Biochemist: The target is bacterial Cys-tRNA(Pro)/Cys-tRNA(Cys) deacylase, and the binder is an 83-residue minibinder.

Target: MKKKKVIKTNAVRMVEQAKIPYVIHEYDVDTAHLDALHAADGMGIPVEEVYKTIVLTGDRTGHLVACIAAHKELDLKQVAKISGNKRVELLSLDQLEPLTGYVRGGCSPIGMKKKFPTFIEESAMHHKTIRISAGKRGLQMELAPKDLQKMTEATLFNNASHEEIDE

Starting binder: SNSGEYTEEMRKLVKKYTIRILFIFKKIDQGPGTRDELEDWLKEAKEIREYLENNPAARNSPEGKTTYKFANKLIKRLEKMLQ

Structure prediction before any mutation:
């Protein structure tokens, strides 16, 4: 059965071309009124299965991408180590769209304008599926984490947030 | 509080709050905003926490427990950023 009202971002197009199973979830996140339209399945939001995309600049290797659980803070030292950099820092906000083709709040690890080294928090592999940005604000793609890893050629890493460990 | 039951209305609101908290977490790491933006998000996160504190049926539901935990994490993160 064909999906109705499929929004064709570059991320969605690439996943479809790769014949990877996915589900789209659309939310109203534009936010003067805190309005949510609905989840696709009407179920609760699986917070531990939502992963955010962070673009960084490393001092030796240039730009790179990290995917971690949305509620966690990225361990910049661990990312610097695994990526072969002495230091990494968050990409400046004004550089996100020129570099990736995606706007703030809609950045997907799939379908950026250029290929960047990509690192996925290994906790993602503990889930049957995860949710990532599908390349537009309020648009999420649900897919298997192994398929995300294949599409991005990502390296897995342990994002050991100090606050997360101490709780 | 005027409710001892977890109503469908409360469930919809908790889902809305969950989406909002996750969206704020994502935006913080895609470039921190202005101080005004951070202060608005902190106020919003505190309002979500206060709702759950005043509505134990919602807070003690499966989705409410998760939302309460992450509201507290978000508040802590935003307060640190505003220091």
């Amino acid at each position: 059965m064909k999906k109705k009202k499929v929004i064709k971002t570059n991320a969605v197009r690439m996943v479809e071309q790769a014949k990877i199973p996915y589900v789209i979830h659309e939310y109203d996140v534009d936010t003067a009124h805190l309005d949510a339209l609905h989840a696709a399945d009407g179920m609760g939001i699986p917070v531990e299965e939502v992963y955010k995309t962070i673009v960084l600049t490393g001092d030796r290797t240039g730009h790179l991408v990290a995917c971690i659980a949305a509620h966690k803070e990225l361990d910049l030292k661990q990312v610097a180590k695994i990526s072969g950099n002495k230091r990494v820092e968050l990409l400046s906000l004004d550089q996100l769209e020129p570099l990736t083709g995606y706007v703030r709040g809609g950045c997907s690890p799939i379908g950026m304008k250029k290929k960047f080294p990509t690192f996925i928090e290994e906790s993602a592999m503990h889930h049957k599926t995860i949710r990532i940005s599908a390349g537009k604000r309020g648009l999420q793609m649900e897919l298997a984490p192994k398929d995300l890893q294949k599409m991005t050629e990502a390296t897995l890493f342990n994002n050991a947030s100090h606050e997360e460990i101490d709780e | 509080s005027n409710s001892g039951e977890y109503t469908e209305e409360m469930r919809k609101l908790v889902k809305k709050y969950t989406i909002r908290i996750l969206f704020i977490f994502k935006k913080i790491d895609q470039g921190p905003g202005t101080r005004d933006e951070l202060e608005d998000w902190l106020k919003e996160a505190k309002e979500i926490r206060e709702y759950l504190e005043n509505n134990p049926a919602a807070r003690n539901s499966p989705e409410g427990k998760t939302t309460y935990k992450f509201a507290n994490k978000l508040i802590k993160r935003l307060e640190k950023m505003l220091q």

Where do they meet?

Structural biologist: The site spans the target's nonpolar I45 and V47, the strand from K52 to I54, and loops bearing Y27, H71 and R104. The binder mainly presents helices 1 and 4. Every structure and outcome we discuss is computed, not measured.

Biochemist: What happens in the first step, F70->N?

Structural biologist: F70, in binder helix 4, rests against target V47 and H71. Predicted affinity falls. The variant cannot be placed reliably, but asparagine is probably too small and polar for this patch.

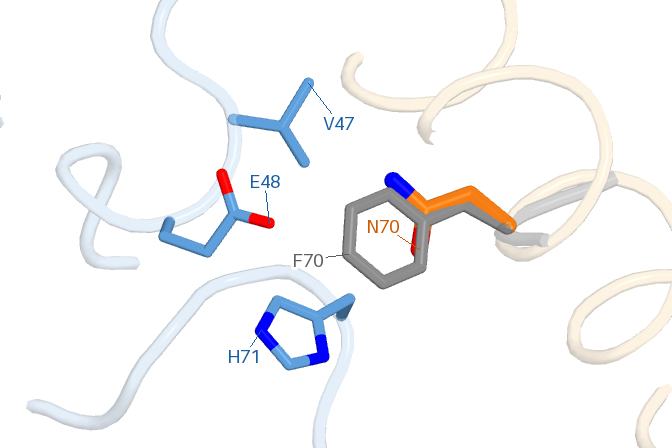
F70->N overlaid on the earlier pose, with the old side chain gray, the new one orange, and target V47, E48 and H71 blue. Each close-up shows one of several predicted models, with close polar atoms joined by dashes; the text counts only contacts that most of the models share.

Biochemist: And D29->Q, in helix 1?

Structural biologist: D29 forms a salt bridge with target K52 and touches I54. The replacement scores below the start. Its pose is uncertain, though losing the negative charge is a plausible cause.

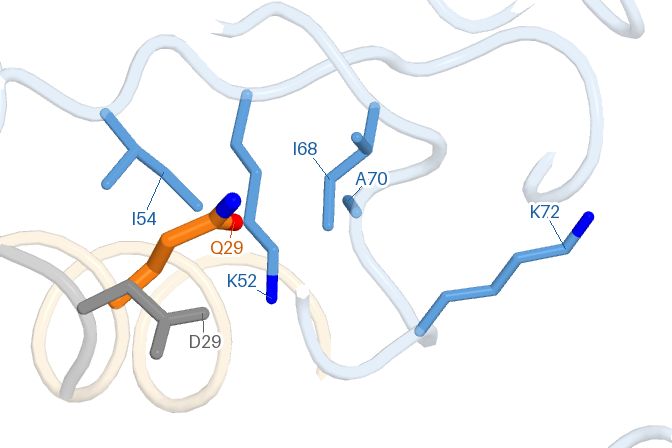
D29->Q overlaid on the earlier pose, near target K52 and I54.

Biochemist: What about K15->Y, earlier in that helix?

Structural biologist: K15 touches target M43 and hydrogen-bonds to the G42 backbone. Tyrosine is predicted to bind better, making this the running best. Only the M43 contact remains, so perhaps a ring suits that nonpolar surface better than flexible lysine.

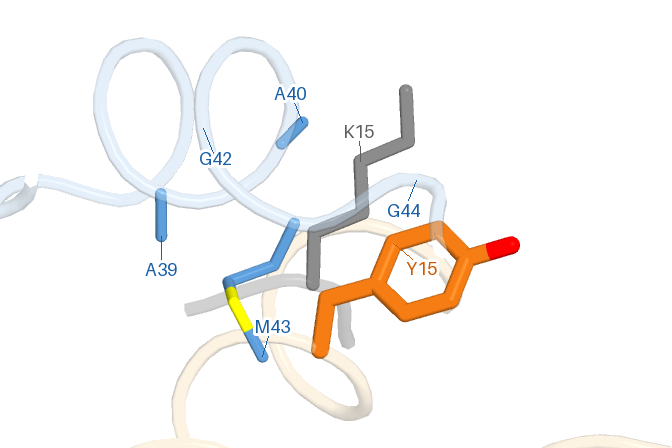
K15->Y beside target G42 and M43.

Biochemist: With Y15 carried forward, how does L22->F fare?

Structural biologist: L22, in helix 1, nestles among target V47, V50, A70 and H71. Predicted affinity falls sharply. No dependable pose emerges; the rigid ring may be too bulky for this space.

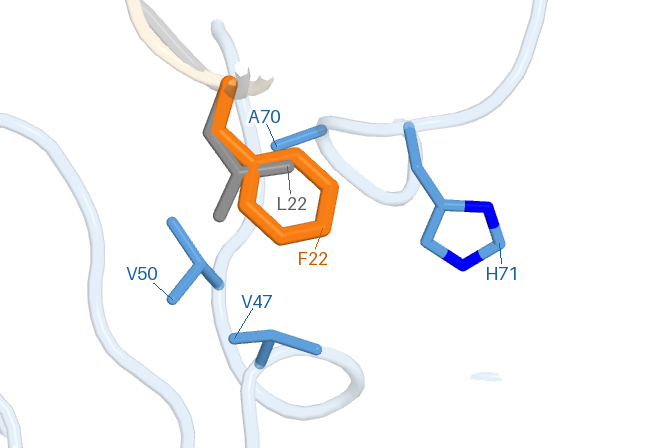
L22->F overlaid on the earlier pose, among target V47, V50, A70 and H71.

Biochemist: And Q30->Y, in the loop after helix 1?

Structural biologist: Q30 hydrogen-bonds to the target backbone at T53 and G105. This step scores below the running best. Tyrosine keeps the T53 bond and reaches target L93, but both it and binder K26 lack the earlier G105 bonds, which may explain the decline.

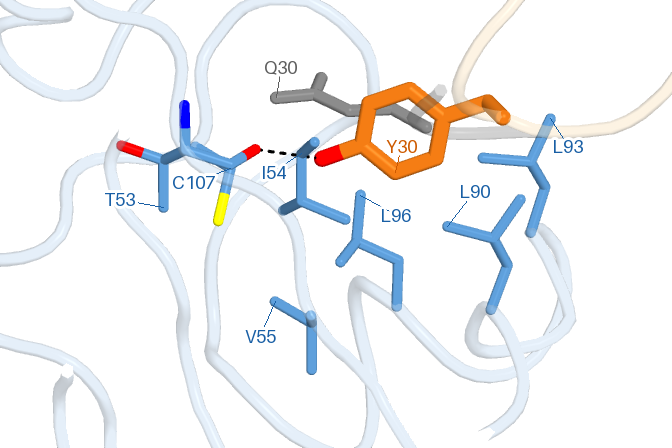
Q30->Y near target T53 and L93.

Biochemist: Back in helix 1, what does F23->R do?

Structural biologist: F23 lies against target V29, G105 and R137. Arginine is expected to reduce affinity greatly. The geometry is unresolved, but trading a nonpolar ring for a positive charge near R137 is probably unfavorable.

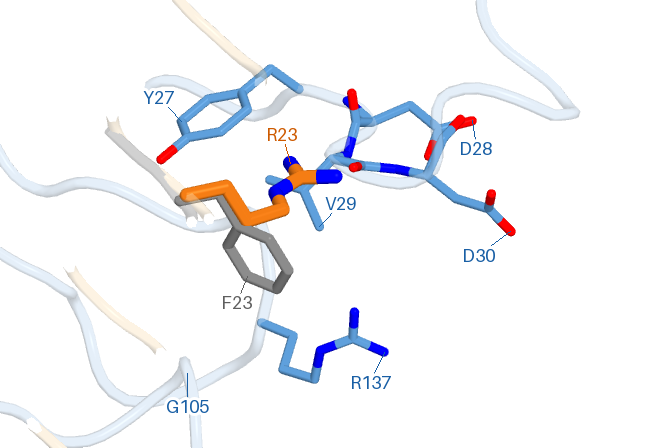
F23->R overlaid on the earlier pose, near target V29, G105 and R137.

Biochemist: A turn further along, K26->I?

Structural biologist: K26 touches target K52 and G105, hydrogen-bonding to the latter's backbone. Predicted affinity rises greatly, and this becomes the running best. Isoleucine keeps the K52 contact. Binder F23 gains target Y27, G138 and Q140, while binder L22 loses V47, A70 and H71. Removing a positive charge beside K52 likely helps, as may the rearranged packing.

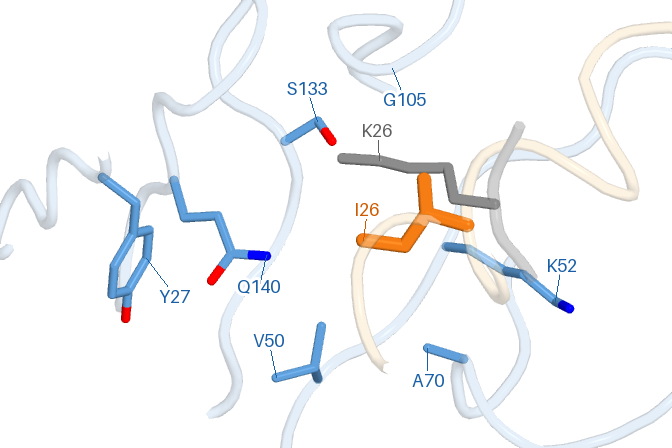
K26->I near target Y27, K52, G105 and Q140.

Biochemist: Keeping Y15 and I26, what about neighboring K27->L?

Structural biologist: Binder K27 leans on target R104. Predicted affinity hardly moves, so lysine stays. Leucine also touches R104, suggesting that charge matters little here.

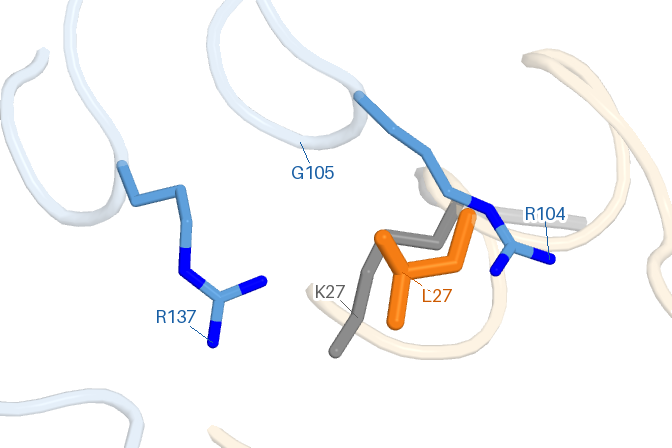
K27->L beside target R104, G105 and R137.

Biochemist: And F25->Q, also in helix 1?

Structural biologist: F25 covers target A70 and H71, and its backbone hydrogen-bonds to K52. The variant is far less likely to bind, by the model. Glutamine only grazes K52 and A70, and the binder shifts, suggesting that the ring helps seat the helix.

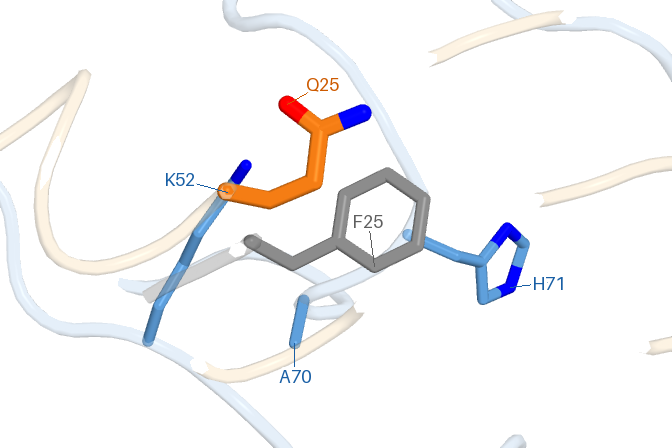
F25->Q near target K52, A70 and H71.

Biochemist: How does D29->S compare?

Structural biologist: D29 still pairs with target K52 and touches I54. Serine scores far below the running best. It touches both, but a hydrogen bond replaces the salt bridge, and binder F25 loses its backbone bond to K52. Together with the glutamine result, this points to a need for negative charge.

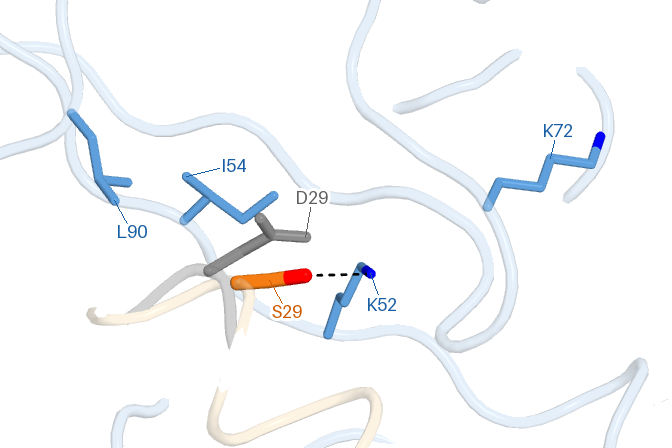
D29->S beside target K52 and I54.

Biochemist: What about F70->Y?

Structural biologist: F70 now contacts target V47, E48 and H71. Tyrosine scores about level with the running best and is not kept. It retains V47 and H71 and hydrogen-bonds to E48, apparently without net benefit.

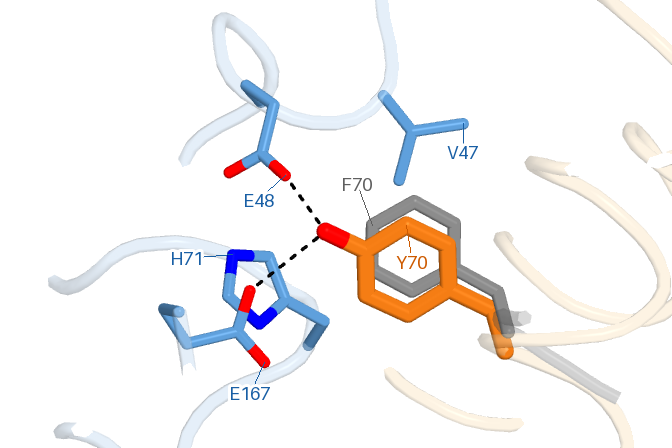
F70->Y near target V47, E48 and H71.

Biochemist: Elsewhere in helix 4, E63->D?

Structural biologist: E63 has no persistent target partner. Predicted affinity is essentially unchanged, so glutamate remains. Aspartate hydrogen-bonds to the target's G44 backbone, which may merely replace a bond to water.

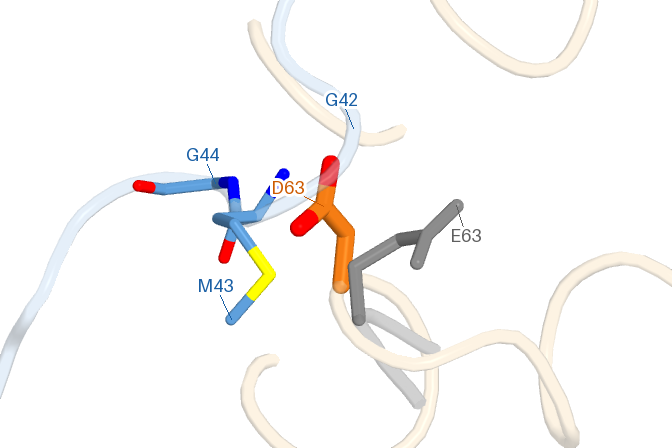
E63->D near target G42, M43 and G44.

Biochemist: And K76->N, in the same helix?

Structural biologist: K76 only brushes target E163. The variant is predicted to bind about as well and is not carried forward. Asparagine makes no lasting contact, consistent with a peripheral position.

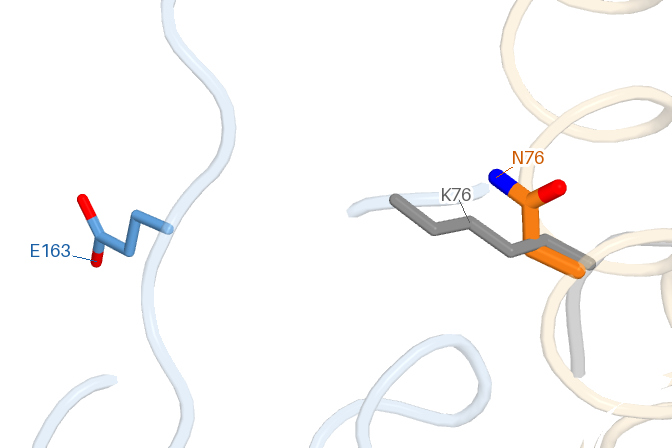
K76->N with target E163.

Biochemist: What does reversing a charge with R20->E do?

Structural biologist: R20, in helix 1, just skims target V29. Predicted affinity holds steady, and arginine stays. Glutamate finds no regular partner, so this position probably contributes little.

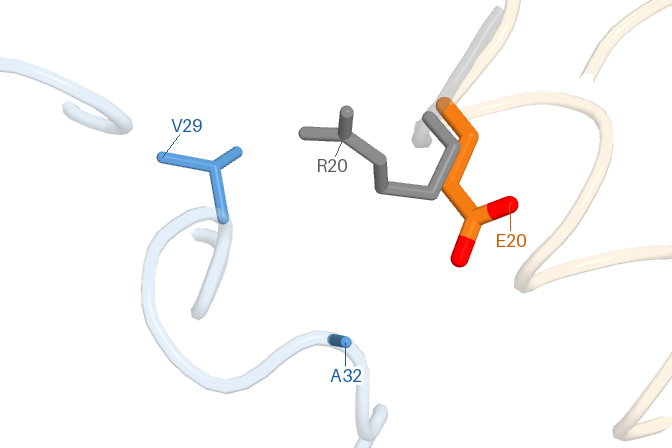
R20->E with target V29 and A32.

Biochemist: In the loop again, Q30->I?

Structural biologist: Q30 bonds to the target's T53 and G105 backbones and now touches R104. Isoleucine is predicted to bind worse. It contacts target L96 and R104, with a backbone hydrogen bond to the latter, but its side chain cannot make glutamine's bonds. As with tyrosine, added nonpolar contact seems not to compensate.

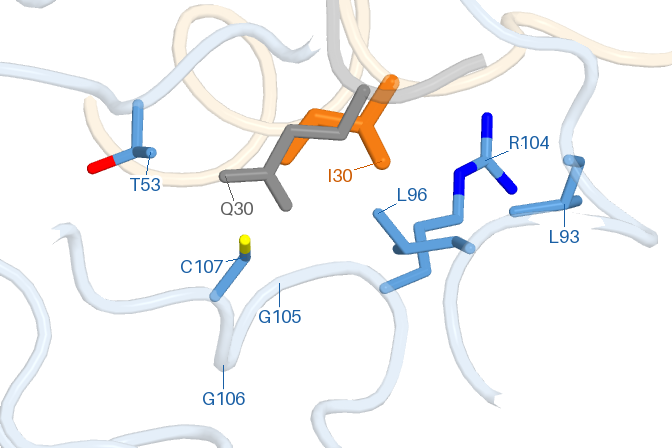
Q30->I among target T53, L96, R104 and G105.

Biochemist: And F70->L?

Structural biologist: F70 sits against target V47, E48 and H71. Predicted affinity is similar, so phenylalanine stays. Leucine contacts target V47, H71 and I165. Given the asparagine and tyrosine results, nonpolar bulk seems to matter more than aromaticity.

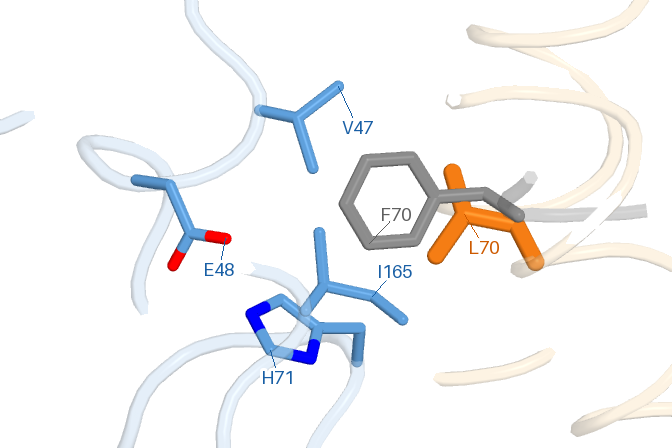
F70->L near target V47, E48, H71 and I165.

Biochemist: What about K16->H, in helix 1?

Structural biologist: K16 touches target A32. This step scores about the same and is not kept. Histidine adds a hydrogen bond to the A32 backbone and contact with target L34; the contacts do not explain why no gain follows.

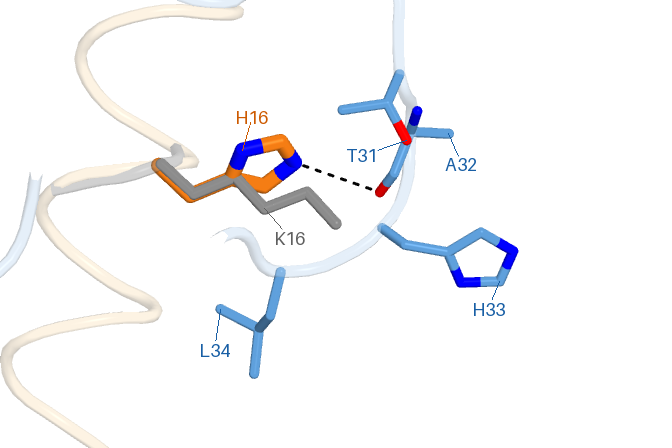
K16->H beside target A32 and L34.

Biochemist: Which design comes out best overall?

Structural biologist: The one carrying K15->Y and K26->I. It is predicted to bind far better than the start, with a confidently modelled interface.

Final binder: SNSGEYTEEMRKLVYKYTIRILFIFIKIDQGPGTRDELEDWLKEAKEIREYLENNPAARNSPEGKTTYKFANKLIKRLEKMLQ

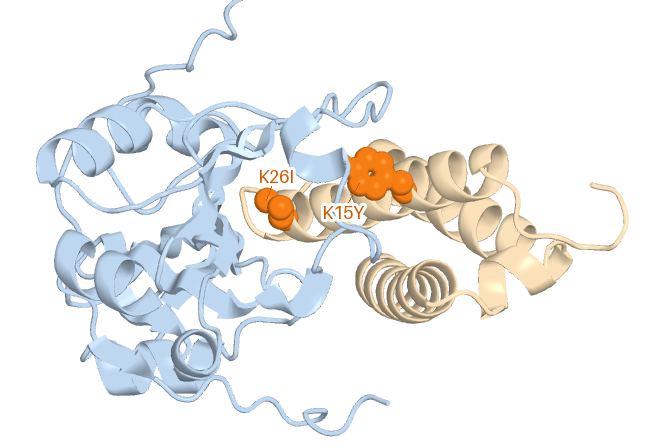
The final complex, with the target pale blue, the binder pale orange, and the side chains from K15->Y and K26->I as orange spheres.

Biochemist: So what does this target want from a binder?

Structural biologist: The predictions favor a largely nonpolar face on helix 1. In the final model, binder Y15 meets target L34 and I45, and L22 meets target V50. Binder F23 lies against target Y27, V29, G138 and Q140, while F25 covers target A70 and H71.

Around target K52, they favor uncharged isoleucine at binder position 26 and negatively charged aspartate at 29, followed by glutamine at 30 to bridge the target's T53 and G105 backbones. Binder position 70 does best with a sizeable hydrophobic side chain, whether phenylalanine, tyrosine or leucine.

They disfavor lysine at binder position 26, phenylalanine at 22, arginine at 23, glutamine at 25, asparagine at 70, and replacements that give up D29's charge or Q30's bridging bonds. The replacements tried at 16, 20, 27, 63 and 76 make little difference, and an extra hydrogen bond alone is no assurance of higher predicted affinity.